# Tuning a nanobody against an SCP2 domain-containing protein

Our target was an SCP2 domain-containing protein from Alphaproteobacteria.

Target sequence: MTLQELADRITTNLQNKDVAEGLIDLHLTDMGHVHVDLTKKTAKAADAGLQGPNSYVEISSDNLKKIRDGQLHPAMALMTRKIKVRGDLELVGQVAKLMKS

Starting nanobody, numbered sequentially rather than by an antibody scheme: EVQLVESGGGLVQPGGSLRLSCTTSTSLKYFIRLGWYRQAPGKQRELVASIILFGGPNYADSMKGRFTISRDNARNTVFLEMNNLTTEDTAVYYCNARRDSDDSPGEDYWGQGTQVTVSS

Backbone model:
Amino acid sequence: MTLQELADRITTNLQNKDVAEGLIDLHLTDMGHVHVDLTKKTAKAADAGLQGPNSYVEISSDNLKKIRDGQLHPAMALMTRKIKVRGDLELVGQVAKLMKS
Amino acid sequence: EVQLVESGGGLVQPGGSLRLSCTTSTSLKYFIRLGWYRQAPGKQRELVASIILFGGPNYADSMKGRFTISRDNARNTVFLEMNNLTTEDTAVYYCNARRDSDDSPGEDYWGQGTQVTVSS
């Protein structure tokens, strides 16, 4: 899955959802960033991090795949620092739900 | 600077109940883990209950079914409901909160503790 394909999936999954507002910088350490705008319900691949995001998430593409495949529980990834999060974590939880569908 | 203040401890009869509160100086939504620990005299501090981002409540085995951890984000407060208390629950109870940072290990914050005494 390319970074743009991930961004497009998030954009599609945001449609017709009741989500909080905010900006998330999703940093795939081996690929780049996805700028998620929950207010506009869009996500966009980018080479650089978002300026002033409400939330920041950092994970490798391999660990993200393991989470999506059920091989790594997100809570365990967090406790073993395979995922790093900062800022408003309610927004992070909303994106995680969207990525499961 | 994050500050945590516990309250609600005190003296209670065996079989009784207490509700502990922990108020934080910042919004709870910034912490990856919120929890309660306890330490009885001469013993090591032990986990009682925690809430971890992406996970549900987690309890030490001896507390399950008797204790409930919860949070009120609007009031920046974490609760521990303690039911059917025994003398073995006598301890100082500490609130804990953990926040991640991008350049260092997660930051743990601790309250000063509140005494719970279960005695006839």

The structures and binding effects I'll describe are model predictions, so experiments might tell a different story.

## CDR1 and its neighboring loops

The first step combined Y to D at position 30, in CDR1, with D to K at position 100, in CDR3. Here's my read: probably a large loss in affinity. Y30 had rested against target G87 and D88, and the variant could not be placed reliably. I suspect repulsion, with an acid now near target D88 and a lysine near target R86.

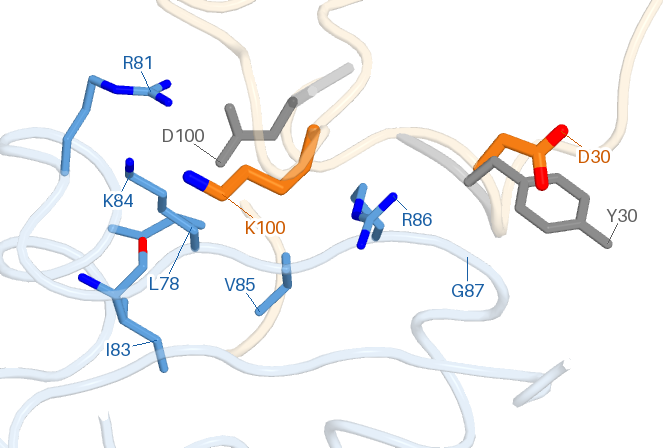
Y to D at position 30 and D to K at position 100, overlaid on the parent's pose near target R86 and G87, with old side chains gray, new ones orange and target residues blue. The close-ups each come from a single predicted structure, whose polar contacts are dashed; the text goes by what most predictions agree on, which may be fewer bonds.

Next came Y to H at position 30 and I to F at position 52, in CDR2. This variant was predicted to bind far less tightly than the parent, our best design so far. Its pose was uncertain. Histidine may have covered the target's G87–D88 loop poorly, or phenylalanine may have crowded target M79, where I52 had sat.

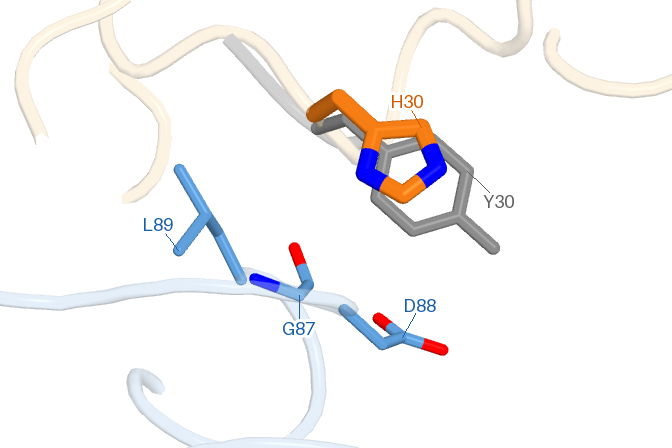
Y to H at position 30, beside target G87, D88 and L89.

With R to L at position 33, in CDR1, and S to Y at position 101, in CDR3, binding was expected to stay flat. R33 had only grazed target M79, and leucine found no lasting partner. Position 101 traded a faint touch on target R86 for one on R81. Both sites looked peripheral, and the parent stayed.

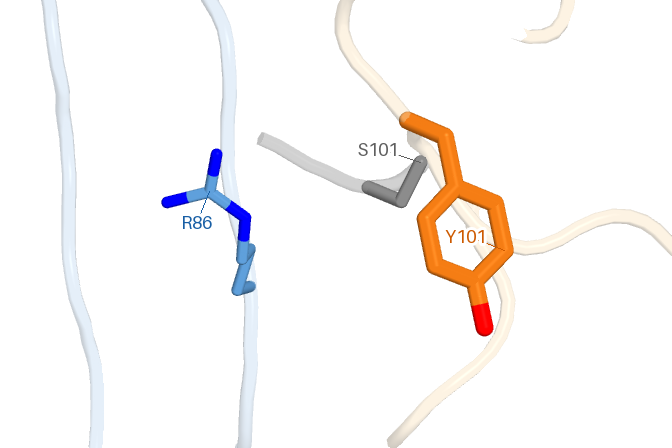
S to Y at position 101, near target R86.

Following F to Y at position 31, in CDR1, and D to W at position 100, the complex showed impaired predicted binding. Either ring at 31 merely brushed target L89. Tryptophan settled against target R86, but binder F54 lost target V92, so bulk in one loop may have disturbed another.

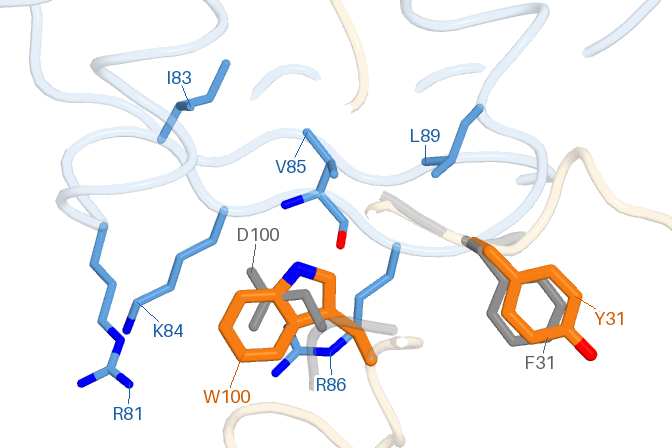
F to Y at position 31 and D to W at position 100, with target V85, R86 and L89.

## CDR2 and the target's helices

Now take F to E at position 54, in CDR2, with P to D at position 105, in CDR3. My read was a probable steep drop in affinity. F54 had lain against target P74, A75 and V92, while P105 hardly reached target R81. No dependable pose emerged, but putting a charge on that nonpolar patch would plausibly be costly.

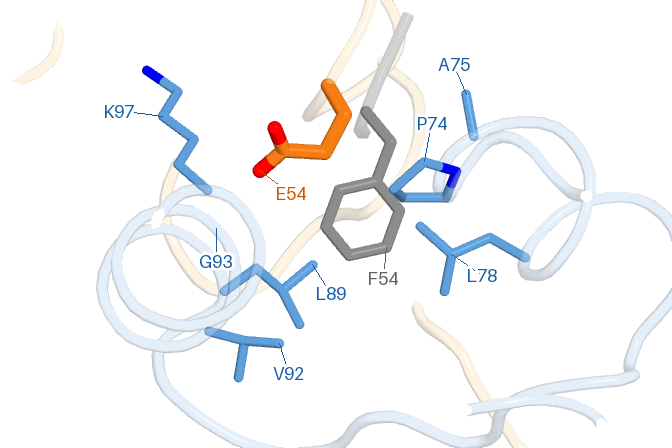
F to E at position 54, among target P74, A75 and V92.

The variant with F to M at position 54 and S to Y at position 101 was modelled as binding less tightly than the parent. Its new contacts were unresolved. Methionine is hydrophobic but flexible, and may have been a poor stand-in for a flat ring against the target's helices.

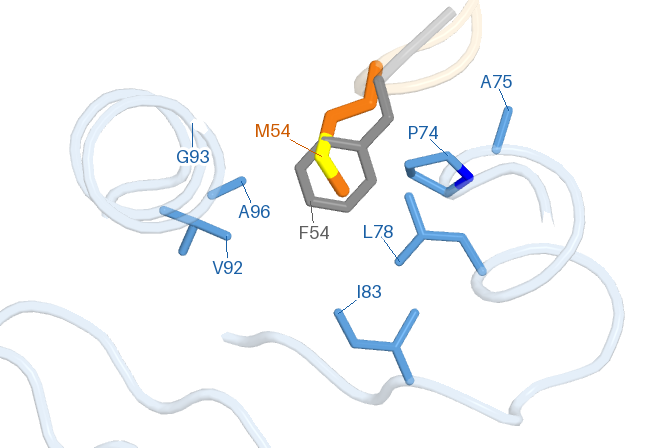
F to M at position 54, facing target P74, A75 and V92.

When F to M at position 54 came with S to L at position 101, expected binding fell sharply. Again, there was no trustworthy pose. Only position 101 differed from the previous step, so leucine apparently suited this background less than tyrosine, for reasons the contacts didn't reveal.

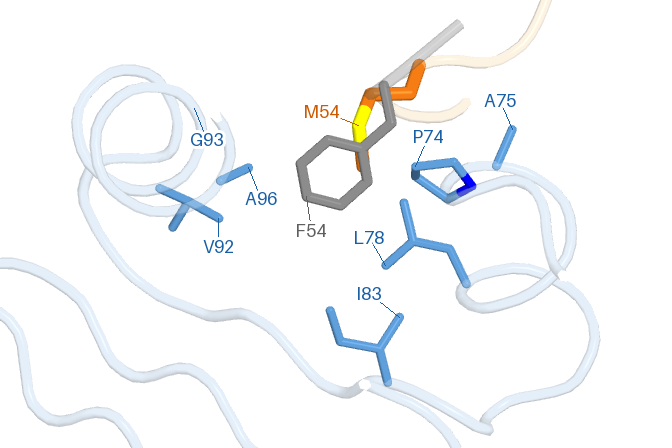
F to M at position 54, with target P74, L78 and A96.

## CDR3 and CDR2 around target L78, M79 and R81

Following R to K at position 98 and G to L at position 106, both in CDR3, computed binding improved. Lysine lay against target M79, which arginine had only skimmed, and leucine reached target R81, where glycine had offered no stable contact. Both target side chains have nonpolar stretches, so covering them may have helped.

CDR2 adjusted too: I52 gained target A75, L53 gained target V85, and F54 exchanged target A75 for A96. This variant became the parent.

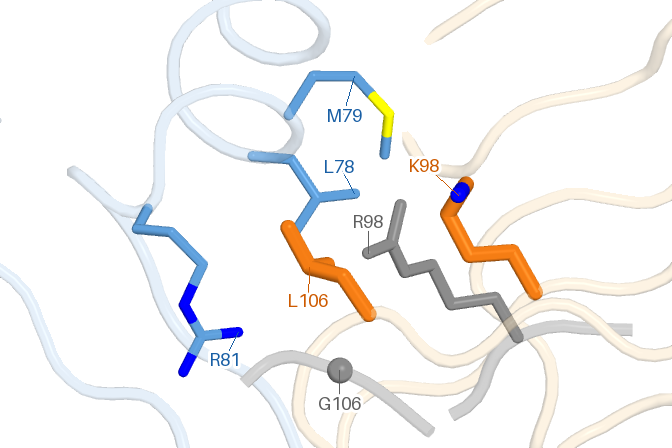
R to K at position 98 and G to L at position 106, beside target L78, M79 and R81.

Then came F to Y at position 54 and L to F at position 106. I read this as a probable loss in affinity. Tyrosine kept target P74 but left V92 and A96 for L78 and G93. Although F106 added target M79, binder I32, L53 and D102 lost their packing against target L78, V85 and R86, respectively. The larger side chains may have shifted the whole fit.

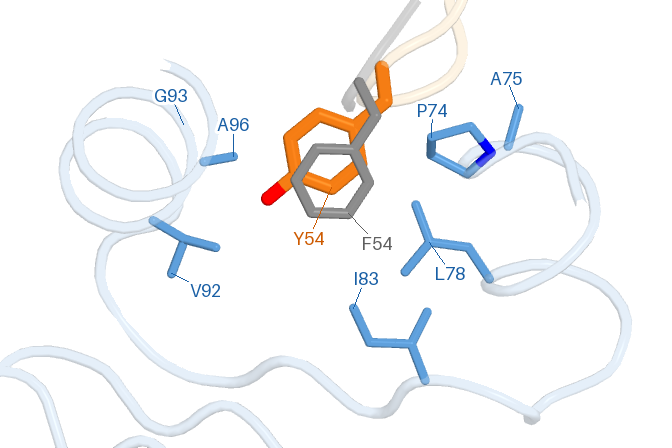
F to Y at position 54, among target P74, L78 and G93.

A variant pairing F to I at position 31 with F to Y at position 54 was predicted to bind less tightly than the parent. Position 31 remained marginal, while tyrosine shifted as before and hydrogen-bonded to the backbone of target G93. Binder S101 gained a hydrogen bond to target V85's backbone, and binder D103 a salt bridge to target R81. Yet binder I32, I52 and L53 all lost nonpolar contacts, which the polar gains apparently couldn't repay.

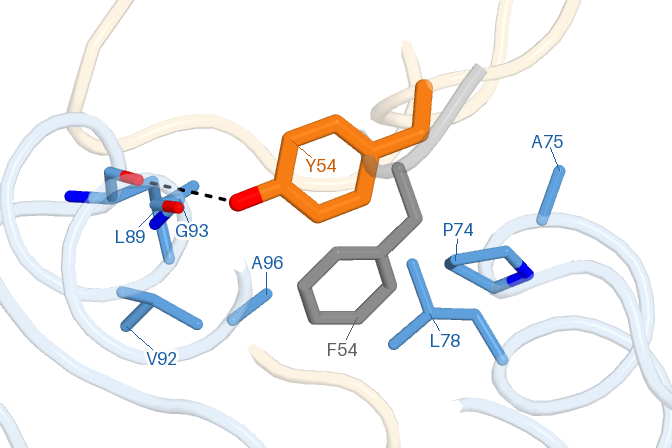
F to Y at position 54, with target P74, V92 and G93.

## Around target R86 and D88

With K to P at position 29, in CDR1, and F to S at position 54, binding was expected to fall a long way. K29 had made a salt bridge to target D88 and a backbone hydrogen bond with target L89. Proline has neither the charge nor a backbone NH, and serine cannot fill a ring's space. Either could explain why no convincing pose was found.

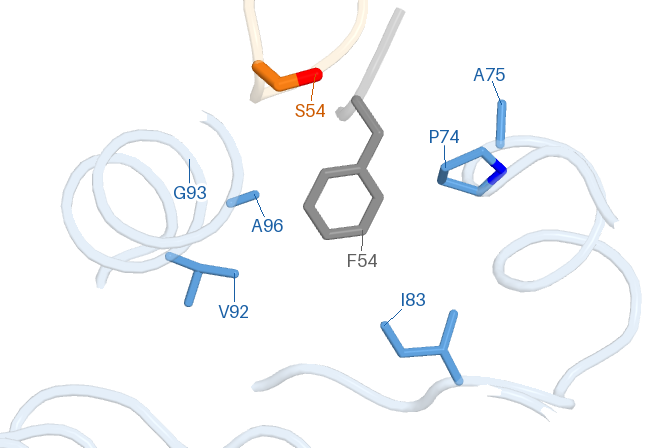
F to S at position 54, overlaid on the parent's pose near target P74, V92 and A96.

Following K to R at position 98 and D to N at position 102, in CDR3, predicted binding was essentially unchanged. Asparagine lost the salt bridge to target R86 but stayed against it and hydrogen-bonded to target E58, perhaps compensating. Arginine let go of target M79. That hinted that L106 mattered more than K98 in the earlier gain, though neither was tested alone. The parent stayed.

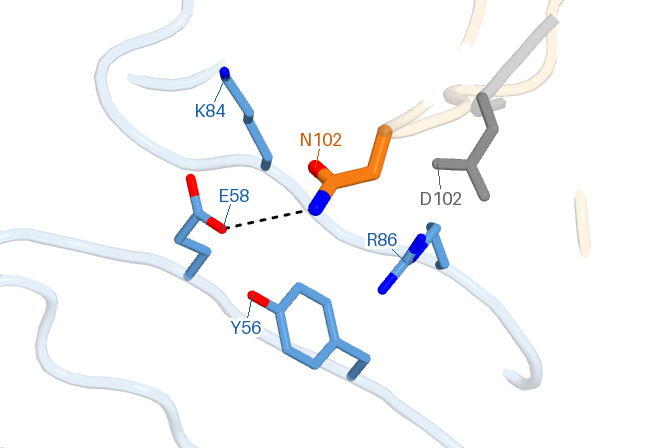
D to N at position 102, near target E58 and R86.

## Around target L78 and V85

Consider I to V at position 32, in CDR1, with G to A at position 55, in CDR2. My read was a probable gain in affinity. The smaller valine kept target L78 and L89, and alanine lightly touched target H73 and A75, where glycine had no steady partner. Binder I52 lost target A75. These small shifts didn't clearly explain the gain, but both substitutions were carried forward.

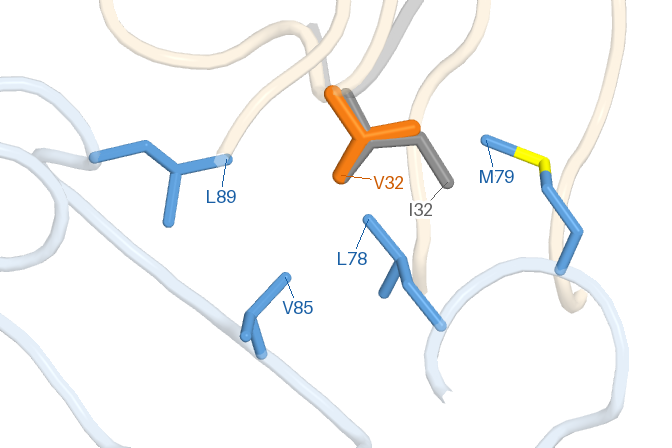
I to V at position 32, beside target L78, V85 and L89.

The variant with R to G at position 33 and S to T at position 101 was computed to bind more tightly than the parent, and replaced it. Position 33 had no lasting contact before or after, and threonine only brushed target R81 and R86. Elsewhere, binder V32 gained target V85 and binder I52 gained target A75 and L78, while binder L53 lost target L89. I'd infer an indirect benefit from the loops settling differently.

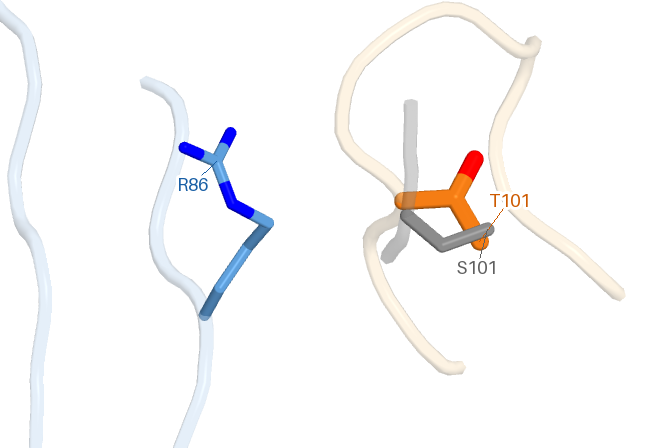
S to T at position 101, near target R86.

## CDR3 along target R81 to R86

With S to T at position 104 and E to D at position 107, both in CDR3, binding was expected to hold level. Threonine made firmer contact with target R81, while neither acid at 107 engaged the target steadily. The extra methyl group apparently bought little, and neither substitution was kept.

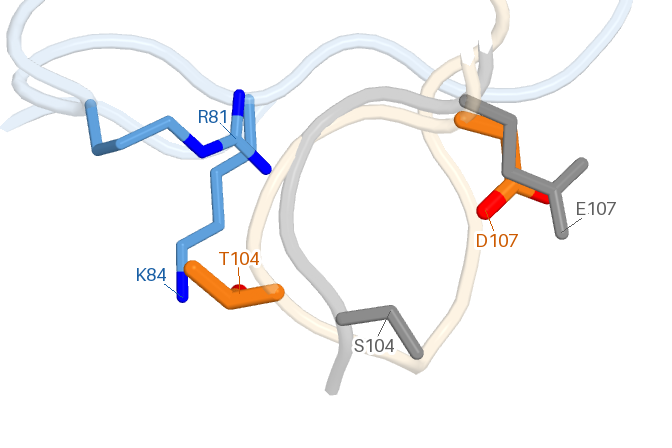
S to T at position 104 and E to D at position 107, with target R81 and K84.

Following F to L at position 31 and S to T at position 104, modelled binding stayed about the same. Leucine, like phenylalanine, just grazed target L89, and this time threonine held no contact. Binder D100 moved its bonding from target V85 to R86 and left K84. Binder F54 gained target I83 as binder V32 lost target V85. The trades seemed to cancel, and the parent remained.

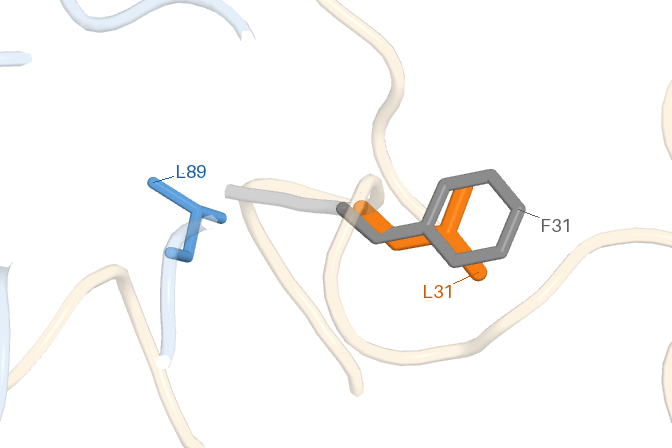
F to L at position 31, beside target L89.

Then came D to S at position 100 and L to V at position 106. Here's my read: probably a loss in affinity. In this parent, D100 lay along target K84 to R86, hydrogen-bonding to the V85 backbone and forming a salt bridge with target R81. Serine offered only a hydrogen bond to target R86. Valine kept target L78 but swapped R81 for M79. Although binder P105 picked up target R81, binder V32 and I52 lost contacts. Either the missing charge or the shorter reach could have been responsible.

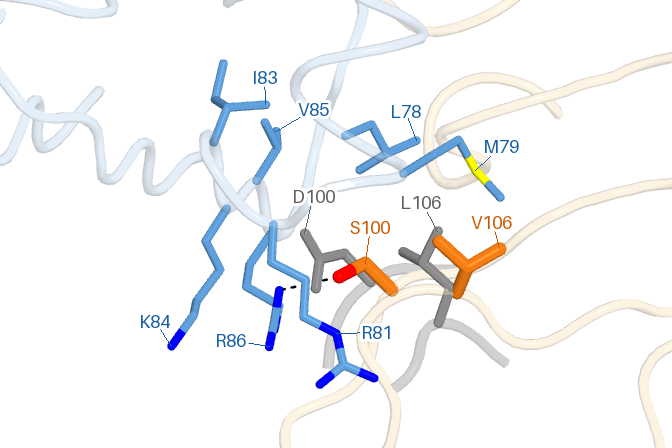
D to S at position 100 and L to V at position 106, with target L78, R81, V85 and R86.

## The whole interface

The best design came from step 14, with predicted binding far better than the start. It carried V32, G33, A55, K98, T101 and L106, and its interface was modelled with confidence.

Final sequence: EVQLVESGGGLVQPGGSLRLSCTTSTSLKYFVGLGWYRQAPGKQRELVASIILFAGPNYADSMKGRFTISRDNARNTVFLEMNNLTTEDTAVYYCNAKRDTDDSPLEDYWGQGTQVTVSS

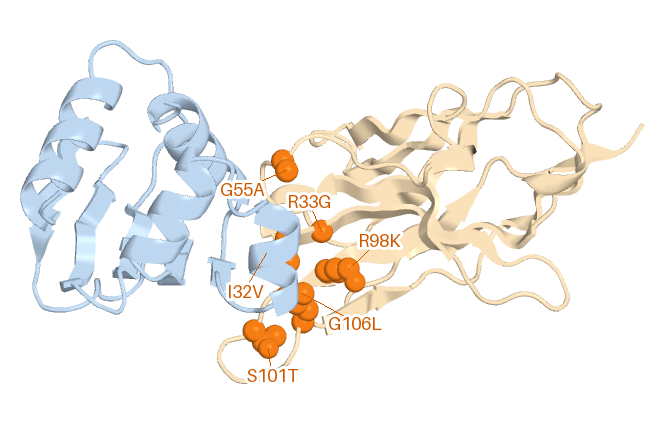
The final complex, with the target pale blue, the binder pale orange and side chains that differ from the start as orange spheres.

So what does this target want? The predictions favored a hydrophobic center: compact aliphatic side chains at binder 32, 52 and 53 around target L78, and phenylalanine at 54 against target P74, V92, G93 and A96. Alanine at 55, lysine at 98 and leucine at 106 extended that coverage over target P74, M79 and R81, respectively.

Around the center, they favored complementary charges: binder K29 at target D88, with binder Y30's ring alongside, and binder D100 at target R81. At target R86, binder 102 seemed to accept aspartate or asparagine.

They argued against replacing F54, even with methionine or tyrosine, and against disturbing K29, Y30 or D100. Every such variant fared worse, though each carried a second substitution that could share the blame. Above all, the predictions favored adding contacts at the edges only when the hydrophobic center stayed seated.